Biochemist: The target is methionine--tRNA ligase from Candidatus Lokiarchaeota.

Target sequence: MNIIMSSFKDFKNLDIRLAKVLECKSNPDSKSLIELKTDIGDNQTRTIVAAIKEWYSAEDLIGEYVLVAFNLPLNSIKSEGTLLAIDAEHSAVLLKPDKKYYDKIKPGMKLA

Starting minibinder: NPNDGRVIPIAPVDEDELKRMMEELKRRARESRNPRFGGLIGRADELLREARREMRRARSVGERNEILDKYAGIYLEHIREVDENN

Folding the sequences together gives this model.
Amino acid sequence: MNIIMSSFKDFKNLDIRLAKVLECKSNPDSKSLIELKTDIGDNQTRTIVAAIKEWYSAEDLIGEYVLVAFNLPLNSIKSEGTLLAIDAEHSAVLLKPDKKYYDKIKPGMKLA
Amino acid sequence: NPNDGRVIPIAPVDEDELKRMMEELKRRARESRNPRFGGLIGRADELLREARREMRRARSVGERNEILDKYAGIYLEHIREVDENN
């Protein structure tokens, strides 16, 4: 079994942050796209577009934290980052911090 | 499942958006004065057919997202190419 080693530099090169969903709207011309206005701290916001409408609604998302990568290649004019999820084969499952501790975290905290 | 439940980036596009990118590429190719882009109208149609064929074979959300991202990237590259030679 060959294990391909990564480096601490590679791990640190990812820019993954907590983003708090402030607003959520769907695109009426799209079956799957949701647009999230997210708080990333320091009075900054980012628009995140993701094809998750099949599994998540505005009620599921507003006020929640999600994980966003900010330095992956983007093939979108509208999106300012990349929402991360688990590939659960027939659905995307969002990664979220533990709600028990929301008072100990804040928008924009960097995870890697 | 080749992703084995891995964390994946979720595509910022869906099939409806790919179709809009296809239509945008065709529009820009038609408006271009550079004759080398005349073939892009047919290529734009073919790219969407290719994307749909690949998506019919996809076994998971992750595979669908990879396909969507791939073809969105190709469309944007062609659009940029036409814009740079307007």

All structures and binding effects here come from computation, not measurement.

What does Asn1Lys + Gly62His do to the binder?

Structural biologist: It is predicted to bind worse than the start, which remains our reference. Lys1 finds no steady partner. His62 keeps the backbone hydrogen bond to target Asp87 and leans against that residue, perhaps displacing binder Asn3, which loses contact there.

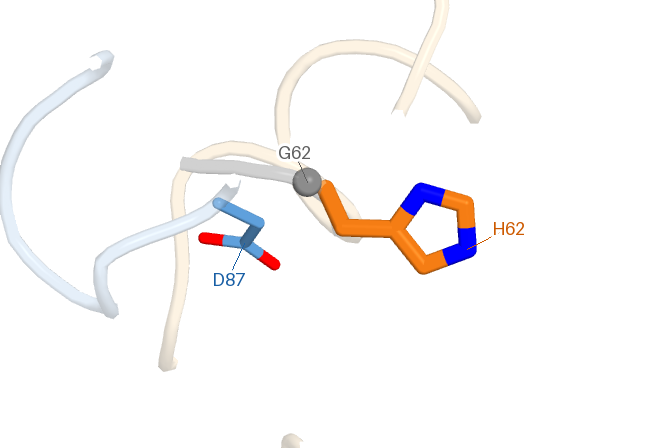
Gly62His beside target Asp87, with the old side chain gray, the new one orange and target residues blue. Each close-up shows one of several predicted models, with close polar atoms joined by dashes; the discussion ignores those that don't recur across predictions.

Biochemist: And Asp4Leu + Met21Glu?

Structural biologist: This mutant is predicted to bind better and becomes the reference. Asp4 has no stable contact, whereas Leu4 rests on target Ala88 and Glu89. Position 21 loses only a marginal touch on target Asn75. Replacing an acid beside an acidic loop plausibly helps, though neither mutation is isolated.

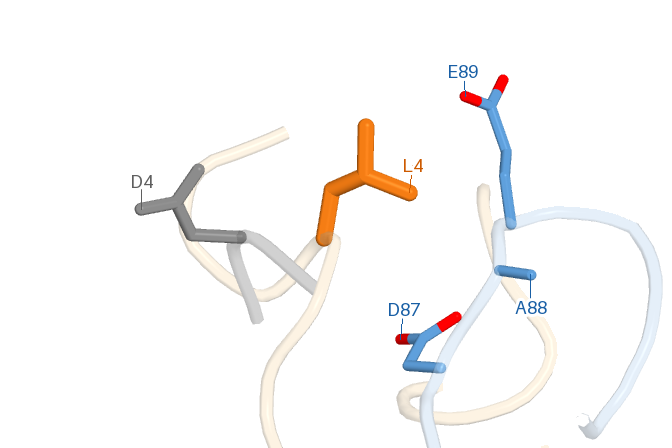
Asp4Leu with target Asp87, Ala88 and Glu89.

Biochemist: What about Glu17Trp, in the first helix?

Structural biologist: Predicted binding is worse. Glu17 lies against target Leu33 and forms a salt bridge with target Lys78. Tryptophan only grazes that leucine, so it seems to offer little for the lost charge pair.

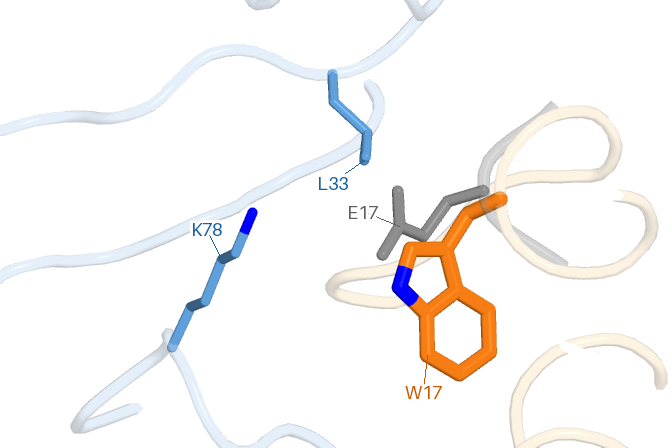
Glu17Trp with target Leu33 and Lys78.

Biochemist: Arg6Gln + Leu76Val?

Structural biologist: The pair is predicted to bind worse. Strand residue 6 keeps its backbone pairing with target Asp87. In the third helix, the shorter Val76 reaches target Asn75 but no longer Ser76, which may contribute.

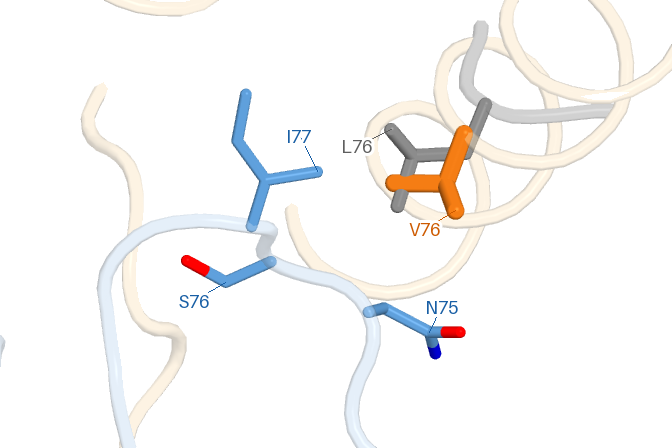
Leu76Val with target Asn75, Ser76 and Ile77.

Biochemist: How does Asp14Val + Arg20Gln fare?

Structural biologist: It is predicted to bind far worse, with no reliable placement on the target. In the reference, Asp14 hydrogen-bonds to target Ser30 and the Ser32 backbone, and Arg20 to the target's Asp29 backbone. Valine's side chain cannot hydrogen-bond, so an anchor is probably lost.

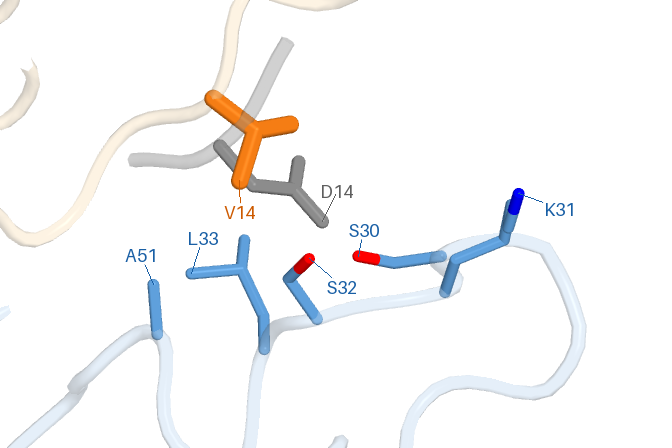
Asp14Val with target Ser30, Lys31, Ser32 and Leu33.

Biochemist: And Arg6Val + Asp14Ser?

Structural biologist: Again predicted binding is far worse, and the bound arrangement is uncertain. Valine could in principle keep position 6's backbone pairing. Both mutants remove Asp14, suggesting its charge and reach matter, although it never changes alone.

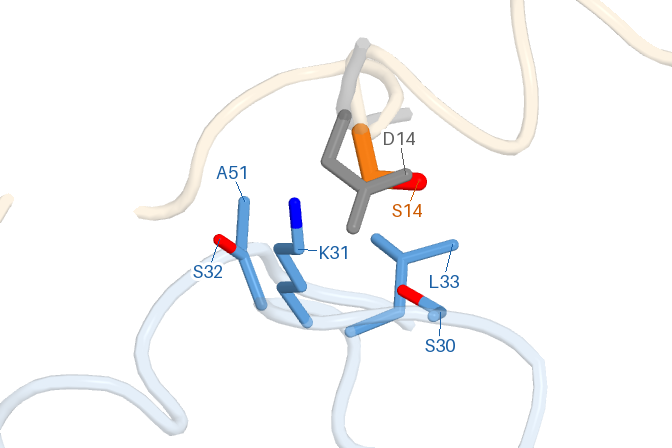
Asp14Ser, overlaid on the reference pose, with target Ser30 through Leu33.

Biochemist: What happens with Ile8Val + Asp69Arg?

Structural biologist: It is predicted to bind about as well, so the reference stays. Val8 preserves the backbone bond to target Ala85 and contact with target Asp87. Arg69 gives up hydrogen bonds to target Asn75, perhaps offset by new strand contacts with target Leu72 and Leu84.

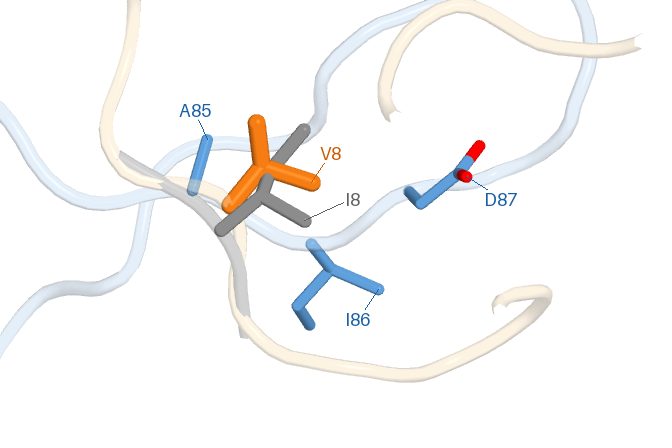
Ile8Val with target Ala85, Ile86 and Asp87.

Biochemist: Asp16His + Val61Phe?

Structural biologist: Worse binding is predicted. His16 trades contact with target Ser30 and a bond to the Lys31 backbone for contact with target Asp29, to which binder Arg20 stops hydrogen-bonding. Phe61 still meets target Trp55 but loses target His90. Either site could be responsible.

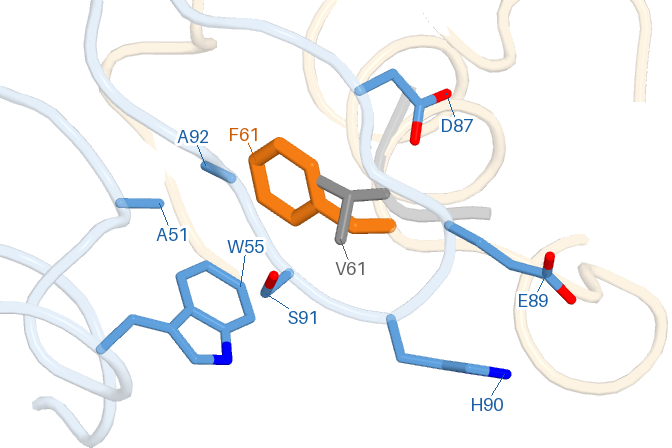
Val61Phe with target Trp55 and Glu89 through Ala92.

Biochemist: How about Leu4Ser + Ala72Leu?

Structural biologist: That mutant is predicted to bind far worse. Ser4 hydrogen-bonds to target Glu89 but leaves target Ala88, while binder Leu72 settles against target Asn75. Binder Asp16 also releases target Ser30 and Lys31. The local contacts alone hardly explain so large a drop.

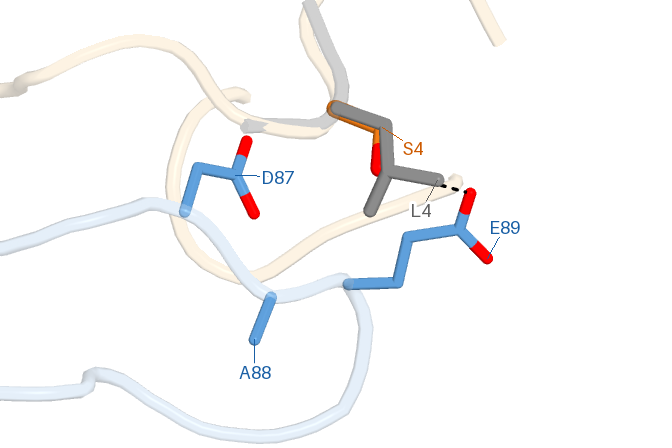
Leu4Ser with target Asp87, Ala88 and Glu89.

Biochemist: And Pro12Tyr, in the loop after the strand?

Structural biologist: Predicted binding is far worse. Proline contacts target Ser76; tyrosine adds target Val49, Leu74 and Asn75. However, binder Asp69 loses its backbone bond to that asparagine, so the bulky ring may gain contacts at its neighbors' expense.

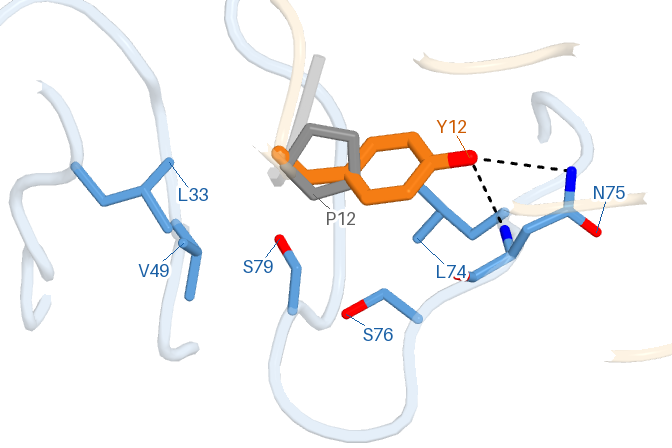
Pro12Tyr with target Val49, Leu74, Asn75 and Ser76.

Biochemist: What does Asn65Thr do in the third helix?

Structural biologist: It is predicted to bind better and is carried forward. Asparagine has no steady contact, and threonine only brushes target Leu74. The benefit may be indirect: despite some losses elsewhere, binder Val7 now meets target Leu84, and binder Pro9 meets target Leu72 and Leu74.

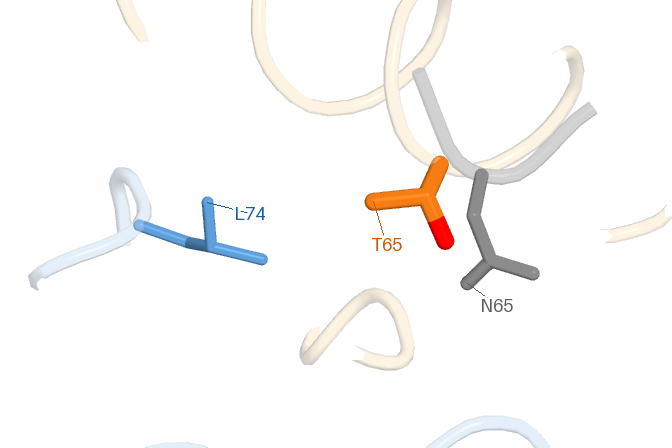
Asn65Thr with target Leu74.

Biochemist: Asn1Leu + Gly62Pro?

Structural biologist: This is predicted to bind worse than the new reference. Leu1 gains contact with target Glu89. Pro62 touches target Asp87 but, lacking an amide hydrogen, cannot donate glycine's backbone bond to it. Which mutation costs more is unclear.

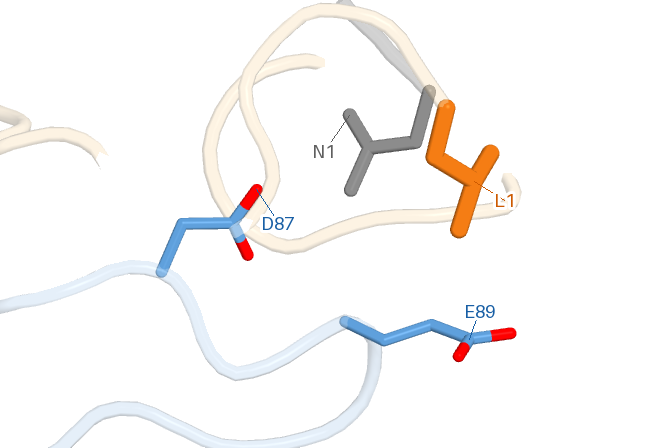
Asn1Leu with target Asp87 and Glu89.

Biochemist: And Ser60Thr + Leu76His?

Structural biologist: The prediction is worse binding. Thr60 loses serine's hydrogen bond to target Asp87. His76 bonds to the target's Asn75 backbone but abandons target Ile77, a greasy neighbor that probably suits leucine better.

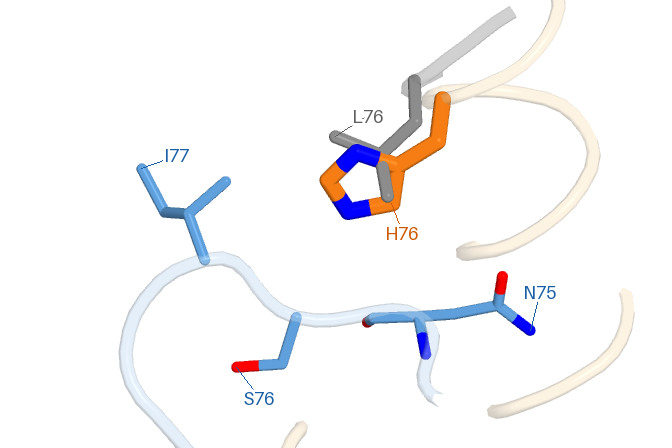
Leu76His with target Asn75, Ser76 and Ile77.

Biochemist: What about Pro9Ile + Arg20His?

Structural biologist: Together they are predicted to bind far worse. Position 9 shifts from target Leu72 and Leu74 to Thr82, and the shorter His20 loses the bond to target Asp29. Disturbing two separate patches may explain the severity.

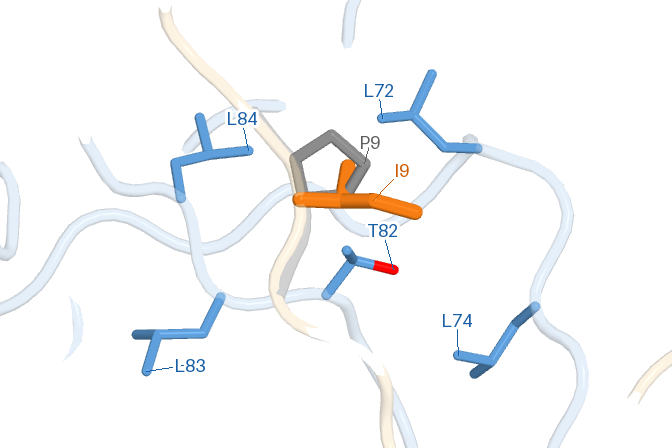
Pro9Ile with target Leu72, Leu74 and Thr82.

Biochemist: Glu17Arg + Gly73Arg?

Structural biologist: It is predicted to bind worse. Arg73 gains contact with target Asn75, but Arg17 replaces the salt bridge to target Lys78 with adjacent positive charges. As with tryptophan, losing the acid is a likely cost.

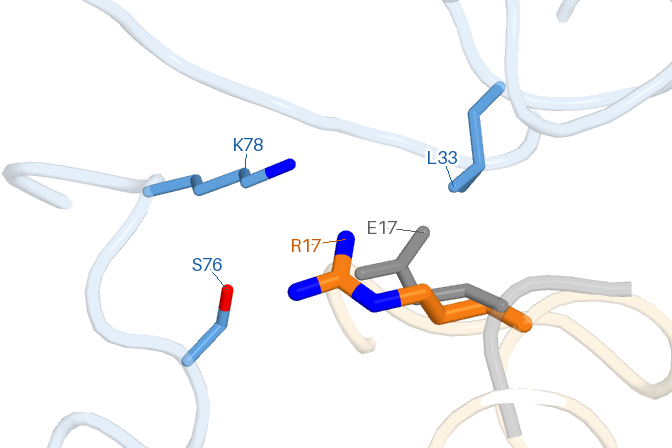
Glu17Arg with target Leu33, Ser76 and Lys78.

Biochemist: How does Pro12Arg + Arg64Leu compare?

Structural biologist: Far worse binding is predicted. Arg12 leaves target Ser76, reaches target Ser79 and hydrogen-bonds to target Thr82, while Leu64 forfeits a salt bridge with target Glu54. That loss, or a long charged residue at 12, could be responsible.

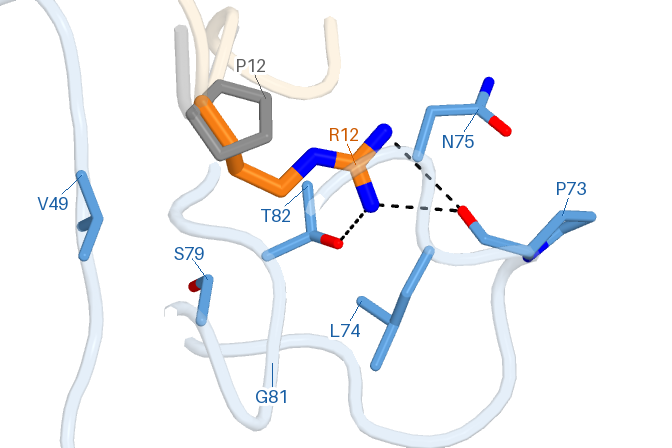
Pro12Arg with target Leu74, Ser79 and Thr82.

Biochemist: And Pro12Gln + Gly62Asn?

Structural biologist: This pair is predicted to bind better and becomes the reference. Gln12 retains target Leu74 and Ser76, adds Ser79, and hydrogen-bonds to target Thr82 and the Gly81 backbone. Asn62 loses the backbone bond to target Asp87, which binder Asn1 now engages. A slim, neutral amide may suit position 12, but the mutations' effects cannot be separated.

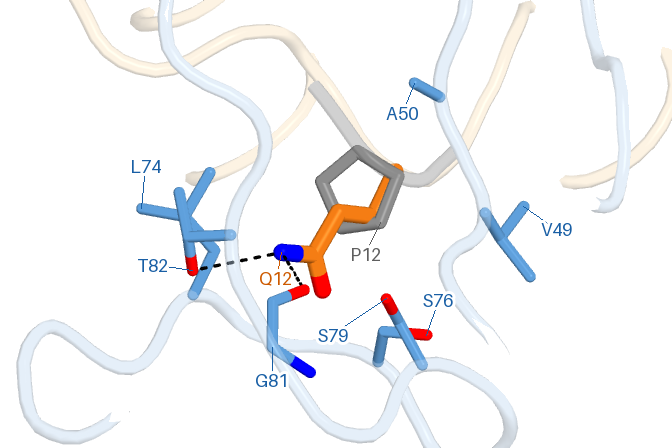
Pro12Gln with target Leu74, Ser76, Ser79, Gly81 and Thr82.

Biochemist: What about Asn1Ser + Leu4Val?

Structural biologist: Predicted binding is essentially unchanged, and the reference stands. Ser1 drops the bond to target Asp87, and Val4 keeps target Glu89 but not Ala88. A new backbone bond from binder Val61 to that aspartate may compensate.

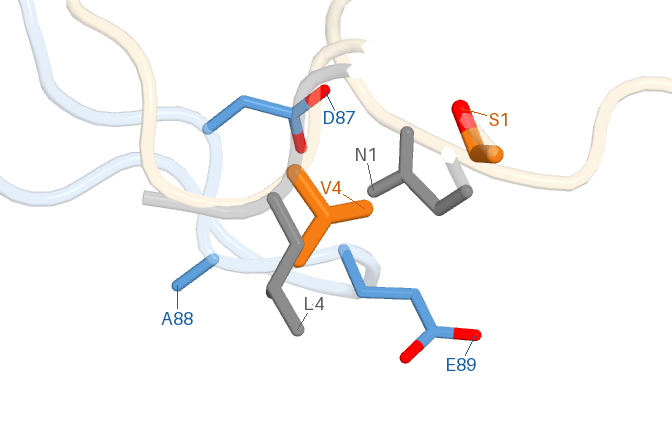
Asn1Ser + Leu4Val with target Asp87, Ala88 and Glu89.

Biochemist: Pro9Leu + Ser60Asn?

Structural biologist: It is predicted to bind worse. Leu9 rests on target Leu72, Leu74 and Thr82, which proline now only skims, and Asn60 stays against target Glu89. Binder Asn1 loses its bond to target Asp87, but the previous mutant tolerates that, so the contacts give no clear explanation.

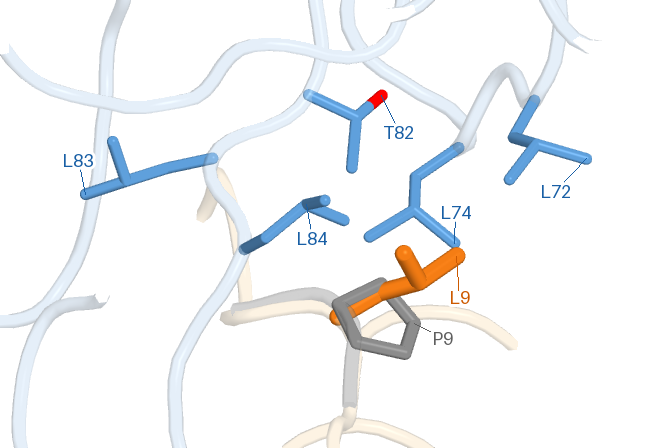
Pro9Leu with target Leu72, Leu74 and Thr82.

Biochemist: Which design is best overall?

Structural biologist: The one carrying Asp4Leu + Pro12Gln + Met21Glu + Gly62Asn + Asn65Thr, predicted to bind far better than the start, with a confidently modelled interface.

Final sequence: NPNLGRVIPIAQVDEDELKREMEELKRRARESRNPRFGGLIGRADELLREARREMRRARSVNERTEILDKYAGIYLEHIREVDENN

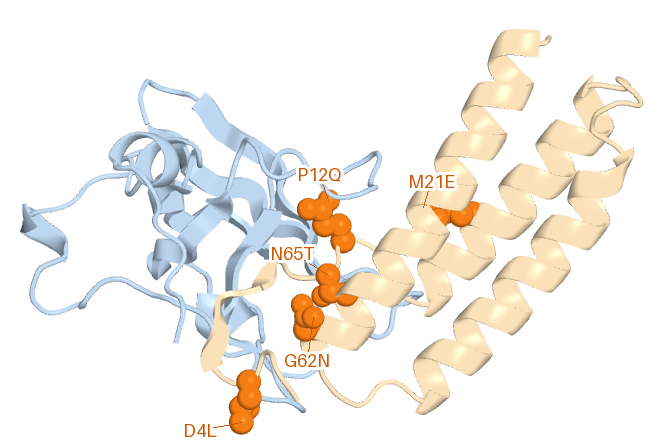
The final complex, with the target pale blue, the binder pale orange and mutated side chains as orange spheres.

Biochemist: So what does this target want from a binder?

Structural biologist: The predictions favor an extended segment, binder residues 5 to 11, pairing with the backbones of target Asp87, Ala85, Leu83 and Ala51, with hydrophobic Val7, Ile8 and Ile10 supplying the packing. The target loop from Asp29 to Ser32 appears to want hydrogen-bonding partners: binder Asp14 especially, supported by Asp16 and Arg20. Complementary charges are favored too, with an acid at 17 near target Lys78 and arginine at 64 facing target Glu54.

Elsewhere on the binder, they favor leucine or valine at 4, proline at 9, glutamine at 12, serine at 60, valine at 61, threonine at 65 and leucine at 76. They disfavor tyrosine at 12, tryptophan or arginine at 17, and replacing Asp14. Most of these preferences rest on paired mutations and remain tentative, and extra contacts alone do not ensure better predicted binding.